An arginine stood out on the helical face of D-dopachrome decarboxylase, the target, offering both a charge and a long aliphatic stem beside a patch rich in alanine. The binder was a nanobody, numbered here sequentially along its chain. Every structure and outcome described was computed, and none was measured.

Target: MPFVELDTNLPAGRVPAGLEKRLCAATAAILSKPEDRVNVTLRPGLAMAVNGSTDPCAQLIISSIGVVGTAEENRGHSARFFEFLTKEMGLGQDRVPSEAPRRVRE

Starting nanobody: EVQLVESGGGVVQPGGSLRLSCAASGFTISDYWMMWYRQAAGIERELIATIFTDGITSYVDSVKGRFTISRDNSENTMYLQMNSLRAEDTGLYYCARLSYNSKEYDYWGQGTLVTVSS

Predicted starting complex, target first:
Amino acid sequence: MPFVELDTNLPAGRVPAGLEKRLCAATAAILSKPEDRVNVTLRPGLAMAVNGSTDPCAQLIISSIGVVGTAEENRGHSARFFEFLTKEMGLGQDRVPSEAPRRVRE
Amino acid sequence: EVQLVESGGGVVQPGGSLRLSCAASGFTISDYWMMWYRQAAGIERELIATIFTDGITSYVDSVKGRFTISRDNSENTMYLQMNSLRAEDTGLYYCARLSYNSKEYDYWGQGTLVTVSS
């Protein structure tokens, strides 16, 4: 069951409406999981810095109960999530740090 | 002007094969994530396969190894090759271009019926 956290310093009014639901659908497609098994939390208005800058930025953290794929599979997943975030938020890849999906133990 | 038209559905015996087509117009299919969904009676639509802009494919576990999504960019057409069909694969199959940005709409085909019966 994927858990997706999207943190951003964009204020809530600058985050596209419905982003959390569209991120559910995108995650389901990327990770090959049923959309109703995807949990998304969107946190706008945070105090954040990426690469030492407080310019607009975001962080996507993906956690899954169970097996995490190979390093090559995980790099492919990151690229598709960046494609999604660039289209939705207008942020370059340098404003969104890359993290591999993490397996949650237990 | 965006349209998706599925074809290729029909009746097939268990273990058989079927190839679905999704002809796209009004946009270039390789610029978007394209998907196949299916809907069995009494169940919500489920995503079964995706082809991403870079041509990489993704499948849910229930079809992995049996179904293959592909596209022909010169024909602006997406396909679903379905092999080793089972009774539980019966349903209405849709192709879709879903919006992953707030400035575009979701588009769905009308669906093509696949019936797997002995």

Each variant was built on the template, meaning the best design up to that point.

The binder was first changed by N101Y in CDR3, where the asparagine lay against target E88 and hydrogen-bonded to it through its own backbone. What followed for predicted binding was no net effect, and the template stayed. The tyrosine still leaned on E88 and bonded to the backbone of target K87, while binder L98 met target F84, apparently an even trade.

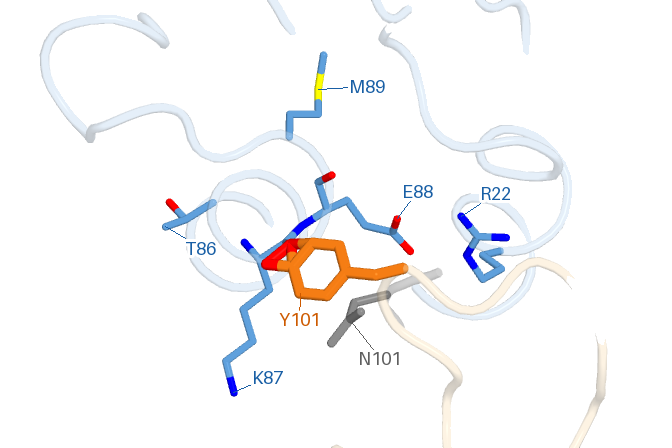
N101Y near target K87 and E88, with the old side chain gray, the new one orange and target residues blue. Dashes in these pictures mark polar contacts in a single prediction; the text follows the consensus of the predictions, so the two can differ.

N101S+Y105S replaced that same asparagine along with a CDR3 tyrosine that had no persistent target contact. The binder was now predicted to bind more readily, and it became the template. Its S101 only grazed target R22 and E88, and S105 found no lasting partner, so the contacts did not explain the gain or favor either swap.

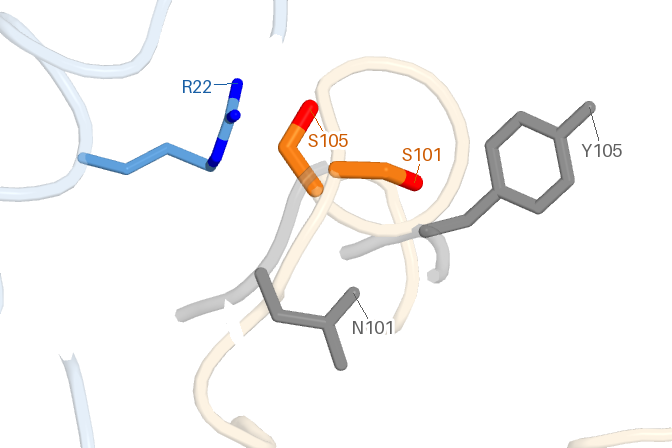
N101S+Y105S near target R22, with the old binder laid onto the new pose.

D54W+Y100H altered the CDR2 aspartate salt-bridged to target R80 and the CDR3 tyrosine resting on target F84, K87 and E88. With both in place, the modelled binder fell far below the template. It could not be placed reliably. Losing the charge pair or shrinking the aromatic surface could each have been responsible.

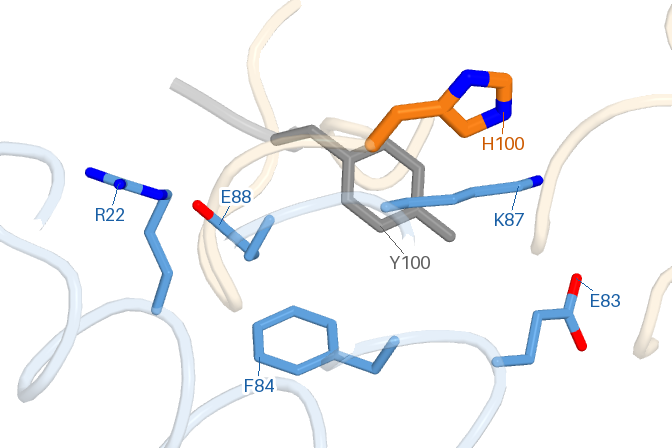
Y100H near target F84, K87 and E88, with the variant laid onto the earlier design's pose.

Y59Q changed a CDR2 residue whose backbone hydrogen-bonded to target S32. Computed binding was essentially unchanged, and the swap was not kept. The glutamine only brushed S32, suggesting that neither the ring nor that bond contributed much.

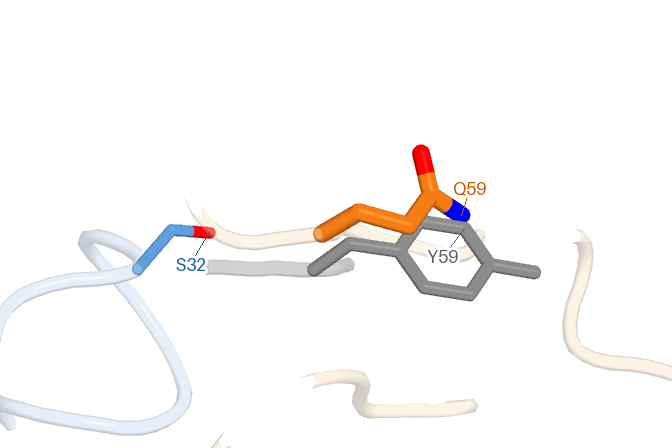
Y59Q beside target S32.

T50R+S101T replaced a CDR2 threonine seated on target A29 and the serine skimming target R22 and E88. This variant was expected to bind far less readily, and no convincing binding mode emerged. A long, charged arginine probably fitted poorly against the alanine, although the other swap could not be excluded.

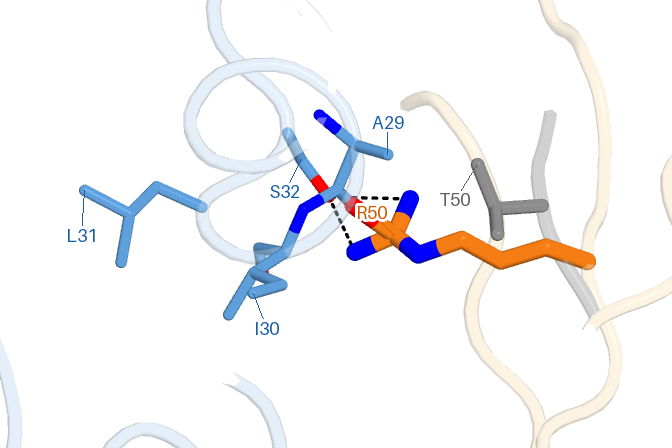
T50R near target A29, I30 and S32.

D54N+S102A exchanged the partner of target R80 and a CDR3 serine in glancing contact with target A17 and R22. So altered, the binder was predicted to underperform the template badly, and its position became uncertain. Asparagine keeps the shape of aspartate without its charge, which pointed to the salt bridge, as D54W had, though neither swap was tested alone.

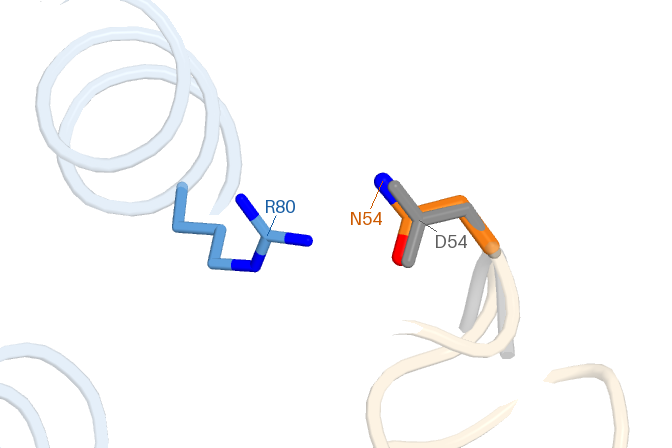
D54N beside target R80, with the variant laid onto the earlier design's pose.

T50F changed only the threonine over target A29. What followed was a large predicted impairment, with no well-defined complex. An alanine on a helix lets a partner approach closely, and I suspect that approach left no room for a phenyl ring, or for the earlier arginine.

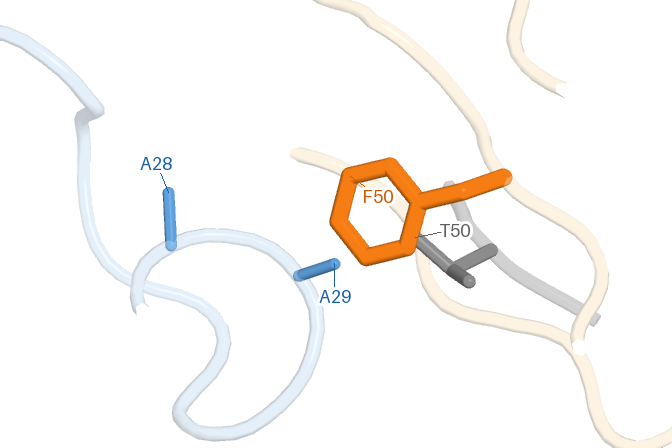
T50F facing target A28 and A29.

L98T+S99P involved two CDR3 neighbors, a leucine lying on target F84 and a serine at the fringe of target R22, F84 and E88. The binder now bound less readily in the prediction, and the pair was dropped. Its T98 still met F84, and P99 lightly touched R22 and E88. Threonine may have covered the ring less well, or proline may have constrained the loop.

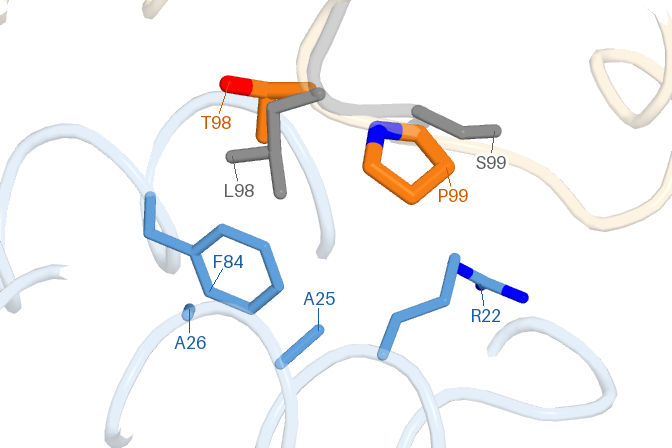
L98T+S99P near target R22, A25 and F84.

D106F replaced a CDR3 aspartate that had no regular partner on the target. With it in place, the binder was predicted to outbind the template and took over that role. The phenylalanine settled onto target A25, and new backbone hydrogen bonds ran from binder D31, S101 and S102 to target K87, E88 and R22, respectively. A ring suits an exposed methyl group better than a carboxylate does, and it may also have steadied the loop.

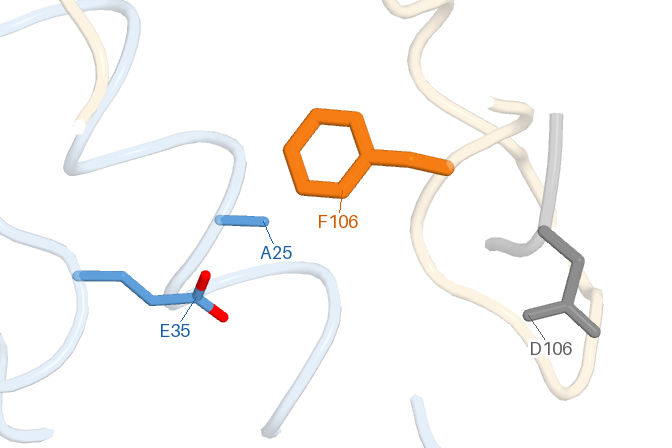
D106F near target A25 and E35, with the old binder laid onto the new pose.

F52D changed the CDR2 phenylalanine that spanned target A29, I30 and R80. The computed result was a severe impairment, leaving no trustworthy pose. Although an aspartate might in principle pair with R80, this spot seemed to need nonpolar cover for the alanine, the isoleucine and the arginine's stem.

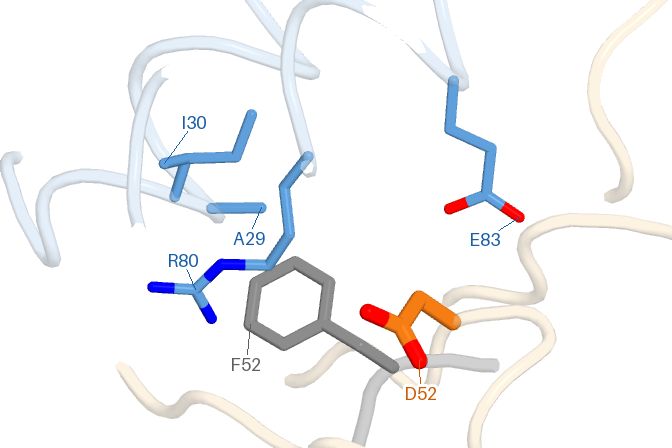
F52D among target A29, I30 and R80.

W33V+T53Y replaced two hydrogen-bond partners of target E83, a CDR2 threonine and the CDR1 tryptophan that also lay across target A26, I30, R80 and F84. The variant was expected to bind much less readily, and its placement was unresolved. Valine can reproduce neither the breadth nor the hydrogen bond of an indole, though the bulky tyrosine may have contributed too.

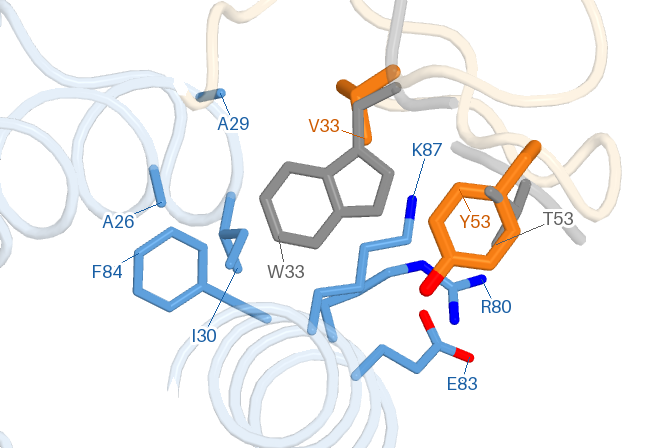
W33V+T53Y near target A26, I30, E83 and F84.

W33D+S58Y exchanged the same tryptophan and a CDR2 serine bonded to target S32 and the backbone of target A29. With these swaps, the modelled binder trailed the template by a wide margin and had no dependable orientation. A carboxylate would be poorly suited to a largely nonpolar patch beside target E83, but the two effects could not be separated.

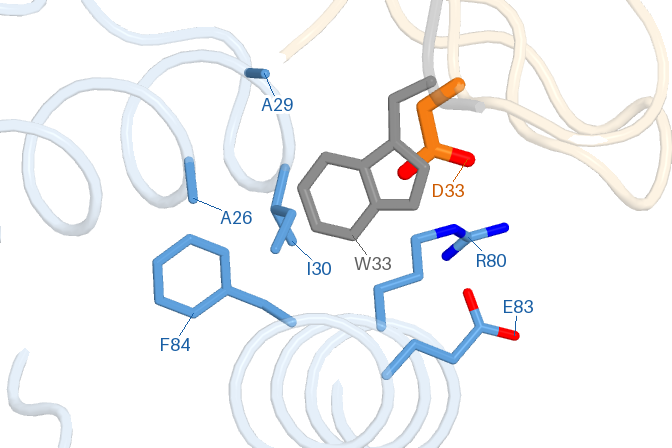
W33D near target I30, R80, E83 and F84.

T50M+S101Y changed the threonine on target A29 and the serine that by then touched target P16 and bonded through its backbone to target E88. Predicted binding suffered greatly. The methionine still reached A29, and the tyrosine lay on P16 and E88 while bonding to the target backbone at K87 and E88. Binder S58, however, lost its bond to the A29 backbone. Since tyrosine at 101 had been tolerated earlier, crowding at binder position 50 was the likelier cause.

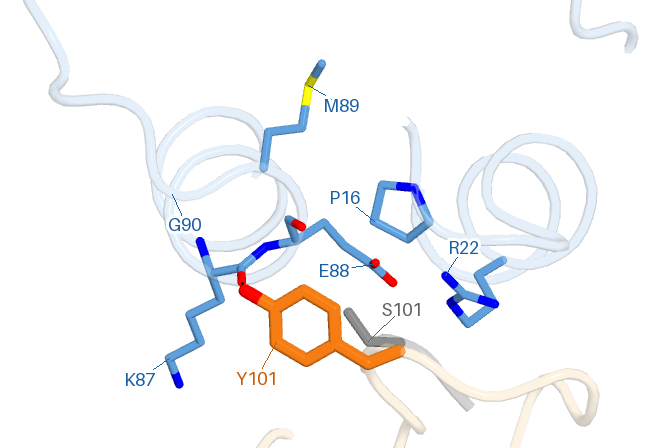
S101Y near target P16, K87 and E88.

I56E+S99A replaced a CDR2 isoleucine resting on target R80 and a serine just reaching target R22. The binder was now computed to bind more readily and became the template. Its E56 only skirted R80, and A99 stayed marginal to R22. Elsewhere, binder framework residue Y37 came against target E35, while binder S58 gave up its bond to target S32. Extra negative charge near R80 may have helped, but no new salt bridge appeared and neither swap was isolated.

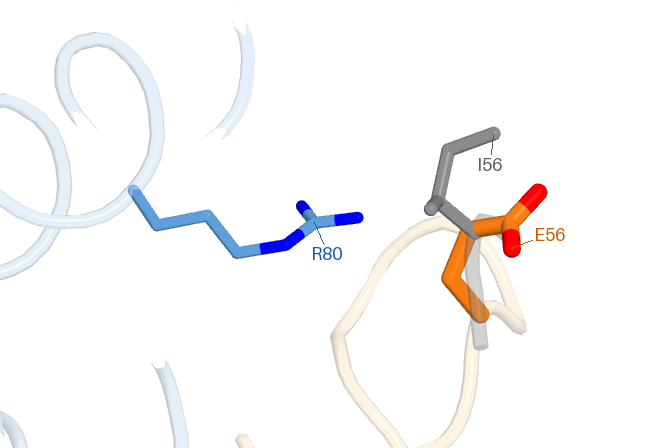
I56E beside target R80.

T53H+S105T altered the threonine bonded to target E83 and a serine in faint contact with target G18, K21 and R22. With this pair, the binder was predicted to fall well short of the template. The histidine kept the bond and pressed against E83, and the new threonine met R22, but binder Y37 lost its packing against target E35. The added bulk may have shifted the binder, although the contacts hardly accounted for so large a drop.

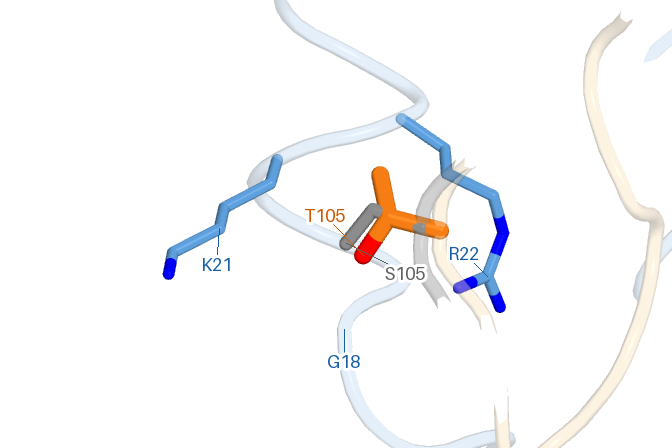
S105T near target G18, K21 and R22.

L98N+E104D changed the leucine lying against target R22 and F84 and a CDR3 glutamate at the edge of R22. What followed was a steep loss of predicted binding, with no credible docked arrangement. As with L98T, a polar side chain probably served F84 poorly, though both came with a second swap.

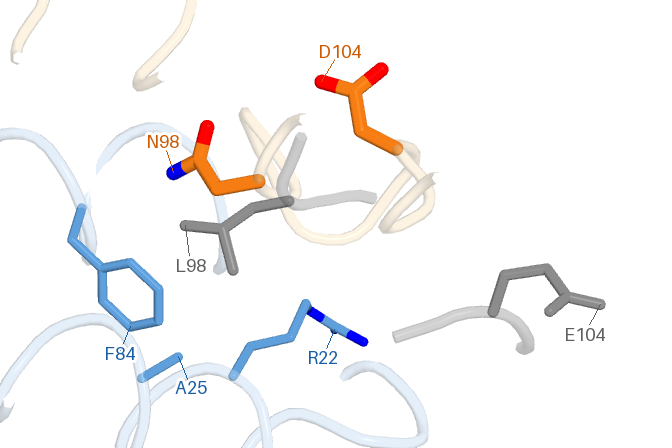
L98N+E104D near target R22, A25 and F84, with the variant laid onto the earlier design's pose.

The best design overall carried I56E+S99A+N101S+Y105S+D106F. Its interface was modelled with confidence, and its predicted binding far exceeded that of the start.

Final nanobody: EVQLVESGGGVVQPGGSLRLSCAASGFTISDYWMMWYRQAAGIERELIATIFTDGETSYVDSVKGRFTISRDNSENTMYLQMNSLRAEDTGLYYCARLAYSSKESFYWGQGTLVTVSS

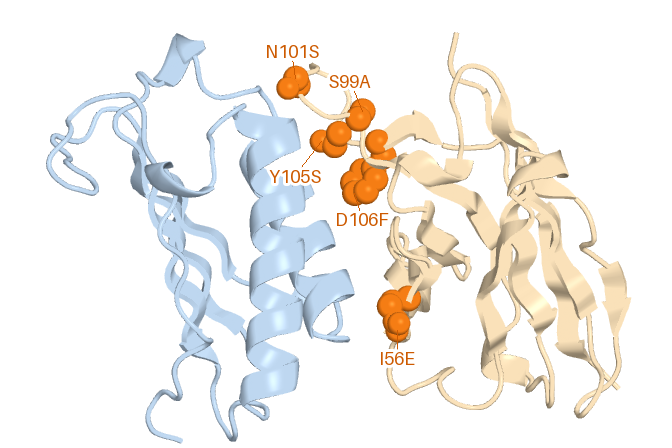
The final complex, with the target pale blue, the binder pale orange and side chains that differ from the start as orange spheres.

The predictions favored aromatic and aliphatic cover for the target's helices. Binder W33 and F52 lay over target I30, R80 and the neighboring alanines, binder L98 and Y100 flanked target F84, and binder F106 capped target A25. The evidence was cleanest for F52 and F106, where single swaps favored a ring over an aspartate. Around this core, the favored designs kept an acid at binder 54 for target R80, and small hydroxyl side chains at binder 53 and 58 for target E83 and the A29 backbone. Binder positions 59 and 101 allowed some latitude. The predictions disfavored bulk at binder 50, where threonine fitted against target A29, and variants that removed the charge at 54 or put small or polar residues into the nonpolar core.